Substitutions in a minibinder against an RTX toxin-activating lysine-acyltransferase

The target is the RTX toxin-activating lysine-acyltransferase of Candidatus Rhodobacter lobularis.

Target sequence: MSFLYLRSGRHQNEPLKQIRRLIQPPVDLGFYKILELDGVPRAAVLWAFLNPETEHDLVHHGRILPKSWLSGDRMWIVEIIAPYNQQLGATAMNWLRRAVPEDVKRVRYMRTTPGRQNRIVEVSRGPGAIRGAKVISPADL

Starting minibinder sequence: RYRIRNLRLLPAPAEDADGDDDDWYELEGETDEGPVRYVADAGFHNIFLTPSESRAILAAAREAVATGENVDVEVD

The two are predicted to dock like this:
Amino acid sequence: MSFLYLRSGRHQNEPLKQIRRLIQPPVDLGFYKILELDGVPRAAVLWAFLNPETEHDLVHHGRILPKSWLSGDRMWIVEIIAPYNQQLGATAMNWLRRAVPEDVKRVRYMRTTPGRQNRIVEVSRGPGAIRGAKVISPADL
Amino acid sequence: RYRIRNLRLLPAPAEDADGDDDDWYELEGETDEGPVRYVADAGFHNIFLTPSESRAILAAAREAVATGENVDVEVD
Repeated sequence: MSFLYLRSGRHQNEPLKQIRRLIQPPVDLGFYKILELDGVPRAAVLWAFLNPETEHDLVHHGRILPKSWLSGDRMWIVEIIAPYNQQLGATAMNWLRRAVPEDVKRVRYMRTTPGRQNRIVEVSRGPGAIRGAKVISPADL
Repeated sequence: RYRIRNLRLLPAPAEDADGDDDDWYELEGETDEGPVRYVADAGFHNIFLTPSESRAILAAAREAVATGENVDVEVD
């Protein structure tokens, strides 16, 4: 996990202690997946299960307190770390699909784009065969 | 196996109305089981779709952009 953060250009200069604080809670809970290609870690996914208060904090303040990564039943994909220029996002989502508990019907993640307002994507699986995704405004949370 | 009928691009949100085609396609369509919505982007697909479904929907989104028309999609 820390190696992938250090290989990302955005995190190369962060103190090692601060990087450990960012990833330690989901690692301790097992809320992570390392994706390898040719035996080399190429991407990682972190997730959490949030209560409404922690969800609000994540959306509006960009943080999850260490003790709040398992605070409720709202599943969020918190971080996808893919420092190499590859189409690993779709691969990460397909692998995570098998890790989502059967009773979880909705998963959210935030898409960040430099210079633009963040957008929230909620993916869902309905009863039977209906599967869908929609965009949620942060103002509604 | 199912069919998505009249898959169509949704309008971009107002804050993105003058942005570039940055990697988001929001789509809506109908199946025999009811309405569906998708988000397709260059790096991510819906977590609950198979790779075959994701490829078919992304291809349909690109066709809808190129033609400006609704697209029918068969998914395996």

All structures and changes in binding described here are computed predictions, not measurements.

The first round changes binder tryptophan 24 to tyrosine and valine 39 to proline. Both sit in strands, Trp24 against the target's Arg111, Arg119 and Val121, and Val39 against its Ala133. The pair is expected to reduce affinity, and the starting design remains the template. No reliable binding mode emerges. Proline may disrupt the strand's hydrogen bonding, though its effect cannot be separated from the tyrosine's.

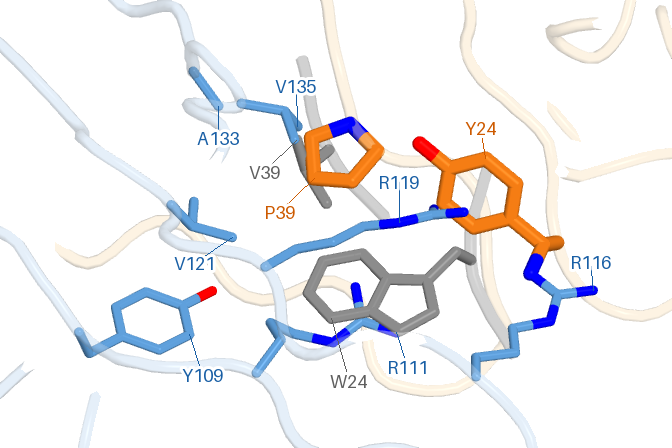
Tryptophan 24 to tyrosine and valine 39 to proline near target Arg111, Val121 and Ala133, with old side chains gray, new ones orange and target residues blue. The close-ups each come from a single predicted structure, whose polar contacts are dashed; only those that persist from model to model count as bonds in the text.

Round 2 changes glycine 43 to arginine and phenylalanine 44 to valine in a binder loop. Gly43 has no stable contact, while Phe44 touches the target's Ile80 and Met93. Together they are expected to enhance affinity, and the variant becomes the template. Arg43 lies against target Gln86 and Arg111, despite the latter's like charge, and hydrogen bonds to the backbone of Thr112; Val44 meets target Tyr109. Binder Tyr38 also gains a backbone hydrogen bond with target Ala133, so the loop may seat the neighbouring strand better.

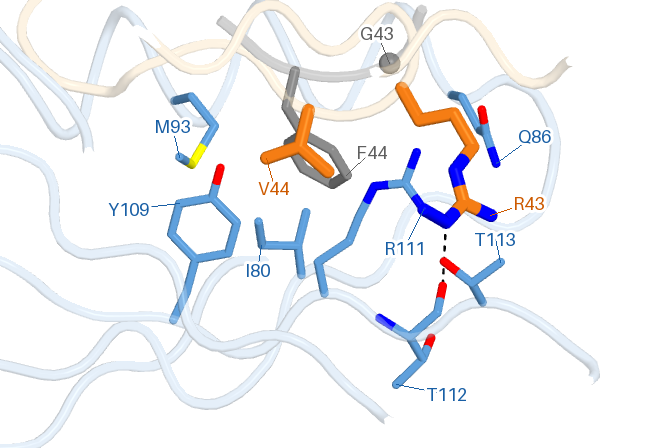
Glycine 43 to arginine and phenylalanine 44 to valine, with target Ile80, Tyr109, Arg111 and Thr112.

Round 3 changes arginine 43 to isoleucine, replacing the side chain beside the target's Gln86, Arg111 and Thr112. This is expected to reduce affinity. Ile43 finds no lasting partner, suggesting that arginine's reach and hydrogen bonding outweigh the nearby positive charge.

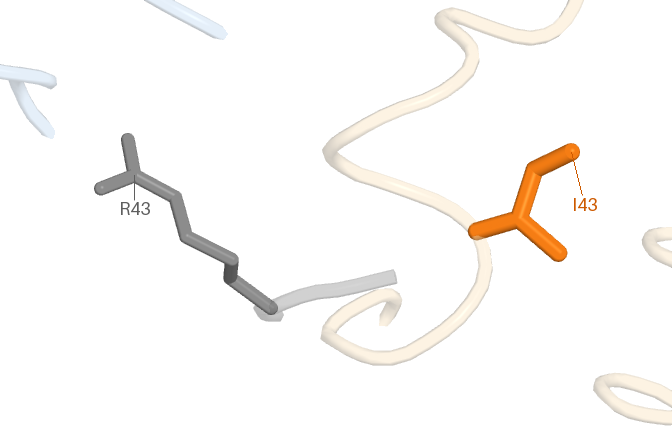
Arginine 43 to isoleucine, with the old binder overlaid on the new pose and no target residue close enough to draw.

In round 4, the same loop takes histidine 45 to glutamate and phenylalanine 48 to aspartate. His45 touches the target's Ala90, and Phe48 lies among its Val100, Val107, Val123, Arg125 and Arg131. The combination is expected to reduce affinity. The binder shifts, with Glu45 hydrogen bonding to the target backbone at Gly89 and Ala90, and Asp48 forming a salt bridge with target Arg111. These polar contacts probably fail to repay the lost aromatic packing.

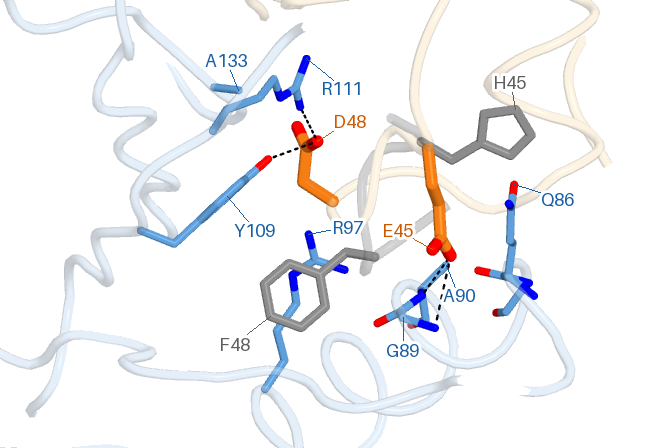
Histidine 45 to glutamate and phenylalanine 48 to aspartate near target Ala90, Arg97 and Arg111, with the old binder overlaid on the new pose.

Round 5 changes glutamate 33 to aspartate. From a binder loop, Glu33 rests along the target's Gly128 and hydrogen bonds to the backbone of Ala129 and Ile130. Shortening it is expected to reduce affinity. Asp33 keeps the charge but none of the steady contacts, so reach appears to matter.

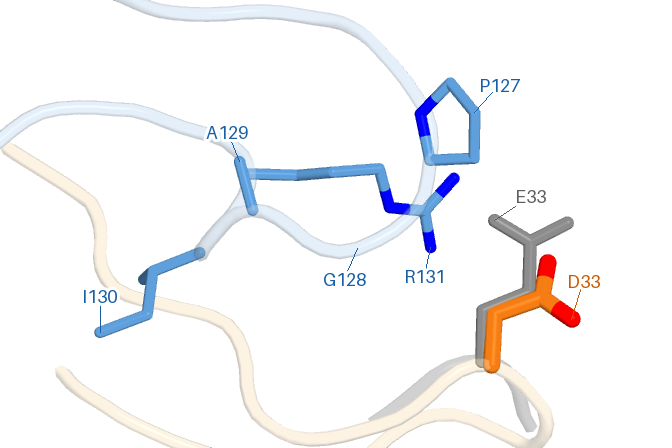
Glutamate 33 to aspartate beside target Gly128, Ala129 and Ile130.

Round 6 changes glutamate 26 to arginine, at a strand position touching the target's Val135. The substitution is expected to reduce affinity sharply. The complex cannot be modelled with confidence, perhaps because a positive charge is unwelcome facing this arginine-rich target surface.

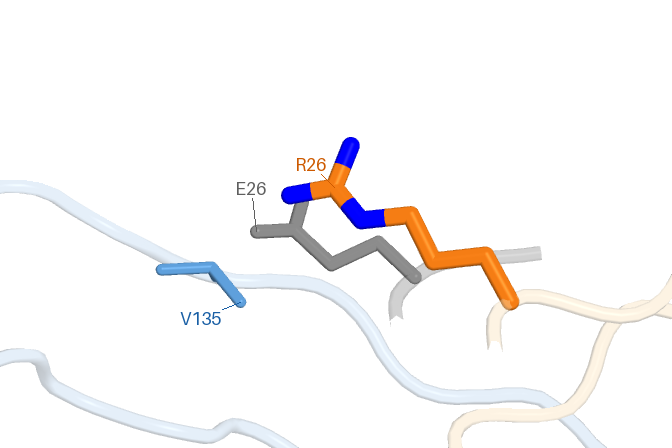
Glutamate 26 to arginine beside target Val135.

Round 7 combines glutamate 26 to aspartate with leucine 49 to aspartate. Glu26 contacts the target's Val135, and Leu49, in a loop, its Arg131. The variant is expected to reduce affinity. Both aspartates only graze the target, and Asp49 forms no salt bridge with the nearby arginines. Short, charged side chains seem poor replacements for this packing.

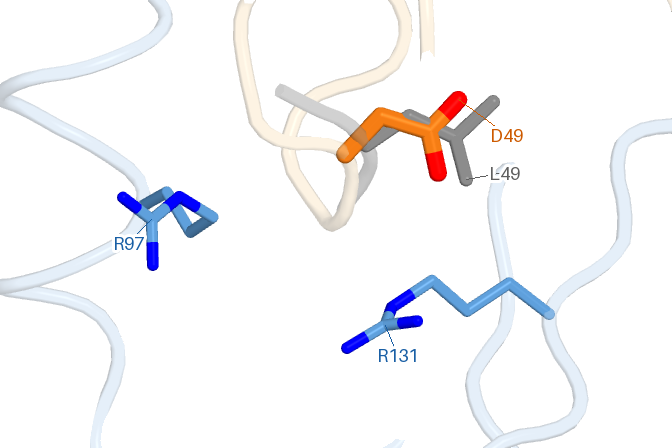
Leucine 49 to aspartate near target Arg97 and Arg131.

Round 8 makes two strand substitutions, glycine 34 to serine and tyrosine 38 to glutamate. Gly34 brushes the target's Ile130, while Tyr38 lies against its Gly132 and pairs backbone to backbone with Ala133. The pair is expected to reduce affinity greatly, and no dependable pose results. Losing either glycine's flexibility or the strand-favoring tyrosine could upset the pairing.

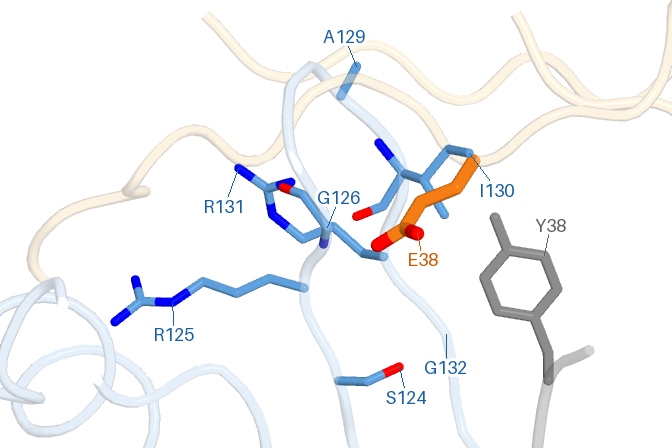
Tyrosine 38 to glutamate near target Ile130, Arg131 and Gly132, with the variant overlaid on the earlier pose.

In round 9, aspartate 18 to glutamate accompanies valine 44 to threonine, both in loops. Asp18 lightly contacts the target's Arg116, and Val44 rests on its Tyr109. These are expected to reduce affinity. Glu18 has no consistent contact, while Thr44 still meets Tyr109. A hydroxyl may suit that largely nonpolar spot less well than a methyl, though either substitution could be responsible.

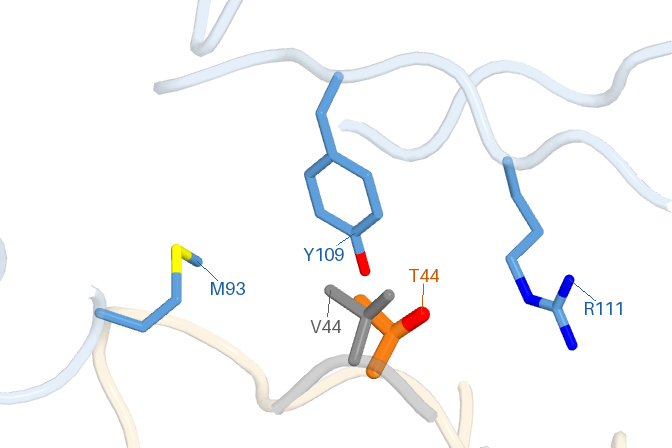
Valine 44 to threonine, with target Met93, Tyr109 and Arg111.

Round 10 changes phenylalanine 48 to tryptophan, enlarging the ring beside the target's Val100, Val107 and Val123. The larger residue is expected to reduce affinity. Trp48 keeps those valines and hydrogen bonds to the Val123 backbone, but loses target Lys105 and Arg131. The site seems to fit phenylalanine's shape more closely.

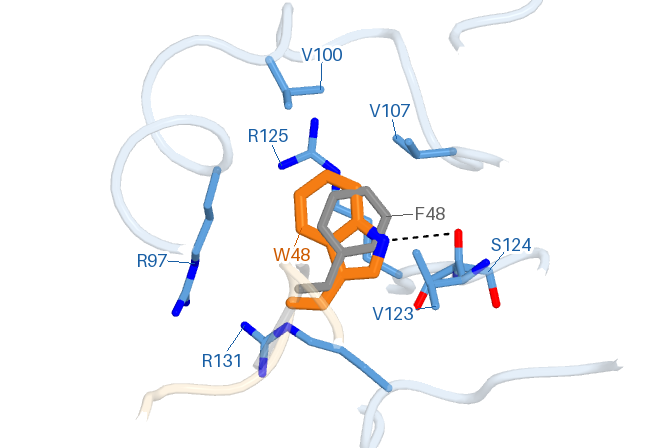
Phenylalanine 48 to tryptophan among target Val100, Val107, Val123 and Arg125.

Round 11 changes aspartate 41 to glutamine and threonine 50 to methionine. Asp41, in a strand, forms a salt bridge with the target's Arg111; Thr50, in a loop, only skims its Arg97. The two are expected to reduce affinity severely, leaving no credible bound arrangement. Neutralizing the salt bridge is the likelier cause, although Met50 may contribute.

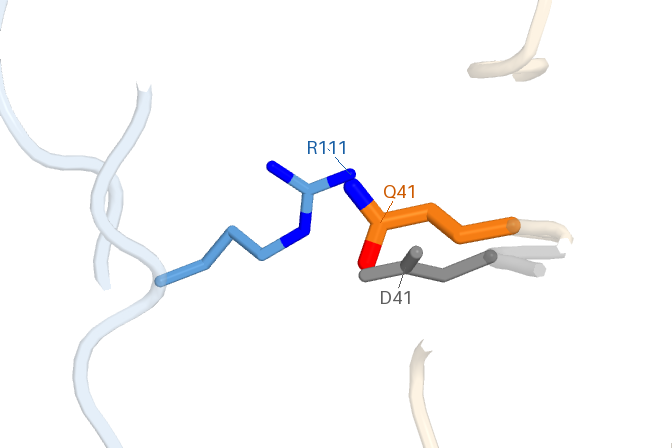
Aspartate 41 to glutamine near target Arg111, with the variant overlaid on the earlier pose.

Round 12 pairs aspartate 22 to serine with glutamate 26 to lysine. Asp22, in a loop, makes marginal contact with the target's Arg111, and Glu26 touches its Val135. This is expected to reduce affinity sharply, and the binder's placement becomes uncertain. Both substitutions make the binder more positive, which echoes round 6 and suggests repulsion from the target's arginines.

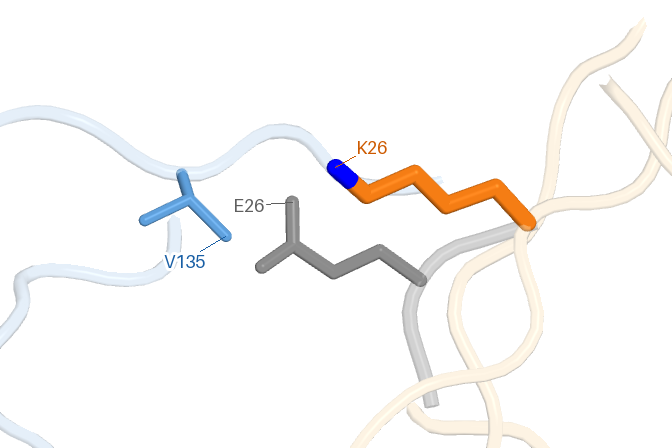
Glutamate 26 to lysine beside target Val135.

Round 13 changes tryptophan 24 to phenylalanine, where the ring meets the target's Arg111, Arg119, Val121 and Val135. The substitution is expected to enhance affinity and is carried into the template. Phe24 touches the same residues, so the contacts alone do not explain the gain. A compact, wholly nonpolar ring may simply fit better.

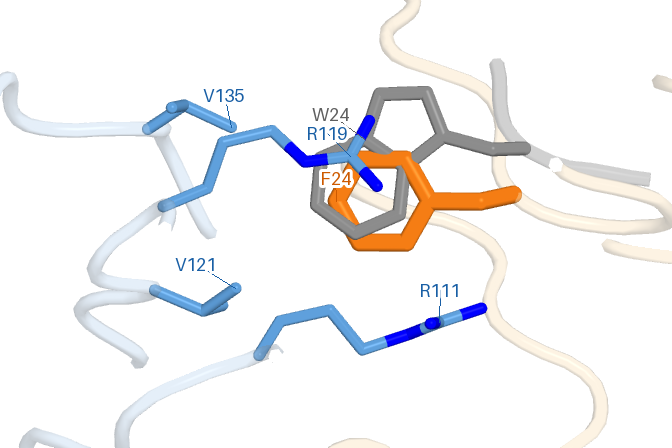
Tryptophan 24 to phenylalanine among target Arg111, Arg119, Val121 and Val135.

Round 14 restores the starting loop with arginine 43 to glycine and valine 44 to phenylalanine. In the template, Arg43 engages the target's Arg111 and Thr112, and Val44 its Ile80, Met93 and Tyr109. The reversal is expected to reduce affinity greatly. Gly43 just brushes target Gln86, and Phe44 keeps Ile80 and Tyr109 but not Met93. Given round 3, the missing arginine probably accounts for part of the loss.

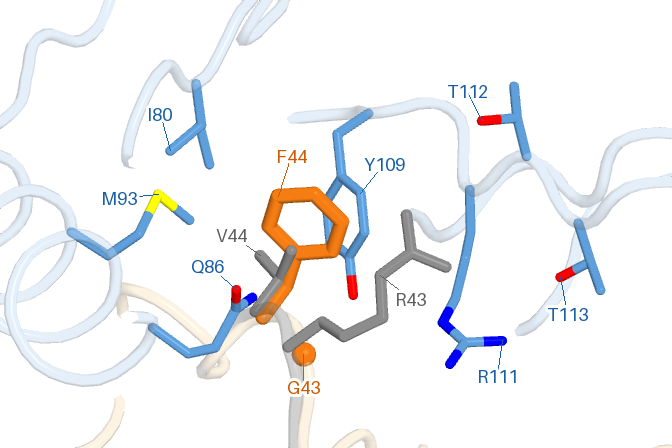
Arginine 43 to glycine and valine 44 to phenylalanine, with target Ile80, Met93, Tyr109 and Thr112.

Round 15 changes glutamate 74 to valine, at a strand position with no regular target contact. It is expected to reduce affinity. Val74 makes no steady contact either, and binder Asp16 loses a backbone hydrogen bond to target Arg116. The contacts offer no direct explanation.

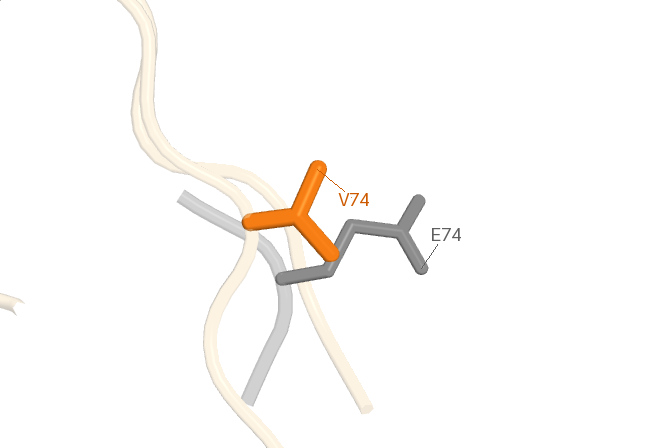
Glutamate 74 to valine, with no target residue close enough to draw.

Round 16 changes phenylalanine 48 to leucine, replacing the ring that spans the target's Val100, Lys105, Val107 and Val123. The change is expected to reduce affinity by a wide margin. Leu48 still meets target Val123, Ser124 and Arg125 but no longer reaches Val100, Lys105 or Val107. Hydrophobicity alone seems insufficient: leucine apparently underfills a site where tryptophan also fits less well.

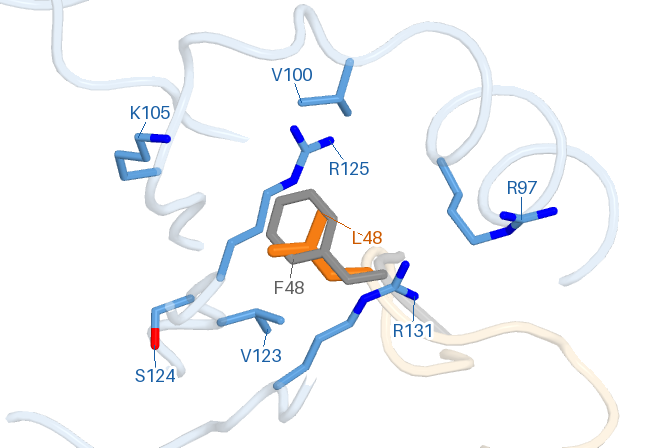
Phenylalanine 48 to leucine near target Val100, Lys105, Val123 and Arg125.

Round 17 changes glutamate 26 to leucine and valine 39 to alanine in the binder's sheet. Glu26 touches the target's Val135, and Val39 its Val121, Ala133 and Lys134. The pair is expected to enhance affinity and joins the template. Leu26 gives Val135 a nonpolar partner, while Ala39 makes only light contact. Binder Arg37 gains a backbone hydrogen bond with target Arg131, so the smaller alanine may let the strands settle together. Neither substitution can be credited alone.

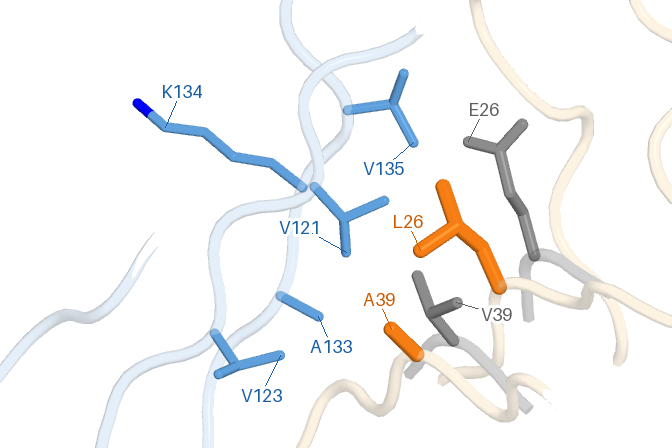
Glutamate 26 to leucine and valine 39 to alanine, with target Val121, Ala133 and Val135.

Round 18 makes two loop substitutions, proline 13 to glutamate and aspartate 21 to alanine. Pro13 touches the target's Val135, and Asp21 forms a salt bridge with its Arg116. Affinity is expected to stay about the same, and the template is kept. Neither new residue holds a contact, but binder Asp18 now meets target Arg116 and Leu26 reaches target Ala133, which may compensate.

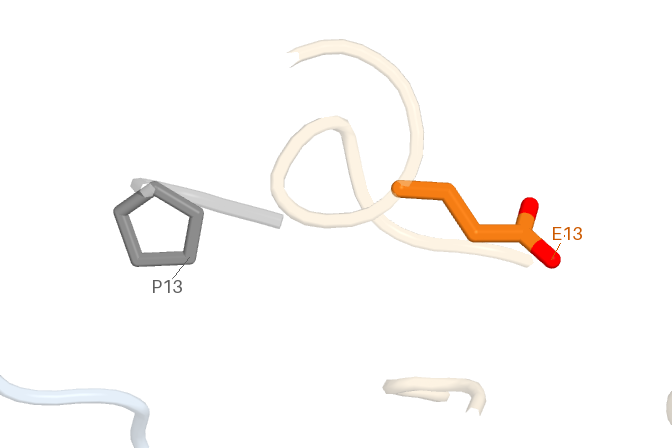
Proline 13 to glutamate, with the old binder overlaid on the new pose and no target residue close enough to draw.

Round 19 changes phenylalanine 24 to glutamine, replacing the ring against the target's Arg111, Val121 and Val135. This is expected to reduce affinity severely. No trustworthy pose remains, probably because a flexible polar side chain cannot cover the two valines as the ring does.

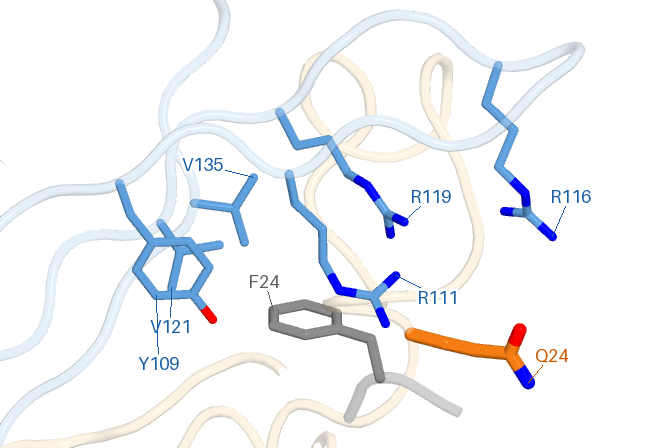
Phenylalanine 24 to glutamine near target Arg111, Val121 and Val135, with the variant overlaid on the earlier pose.

The best design is the template from round 17, carrying Phe24, Leu26, Ala39, Arg43 and Val44. Its interface is modelled with confidence, and it is expected to bind far better than the starting design.

Final minibinder sequence: RYRIRNLRLLPAPAEDADGDDDDFYLLEGETDEGPVRYAADARVHNIFLTPSESRAILAAAREAVATGENVDVEVD

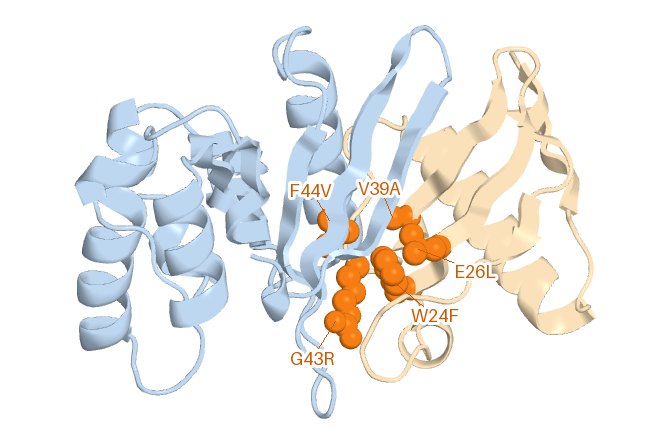
The final complex, with the target pale blue, the binder pale orange and side chains that differ from the start as orange spheres.

The predictions favor a binder that pairs a strand with the target's Arg131 to Ala133 segment and covers the nonpolar patches nearby. Phenylalanine is preferred at binder position 48, against target Val100, Val107 and Val123, and at position 24, against target Arg111, Val121 and Val135. Leu26 with Ala39 suits the sheet, and Val44 suits the target's Ile80 and Tyr109, though these were only tested alongside other substitutions.

Among polar contacts, the predictions favor long side chains that reach the target's backbone, namely Arg43 at Thr112 and Glu33 at Ala129. They also support keeping binder Asp41 and the acidic loop around Asp22 facing the target's arginines, although the Asp21 salt bridge looks dispensable. They argue against positive charge at position 26, glutamine at 24, a shorter side chain at 33 and a larger or smaller one at 48. Proline at 39 and glutamate at 38, in the pairing strand, are also suspect.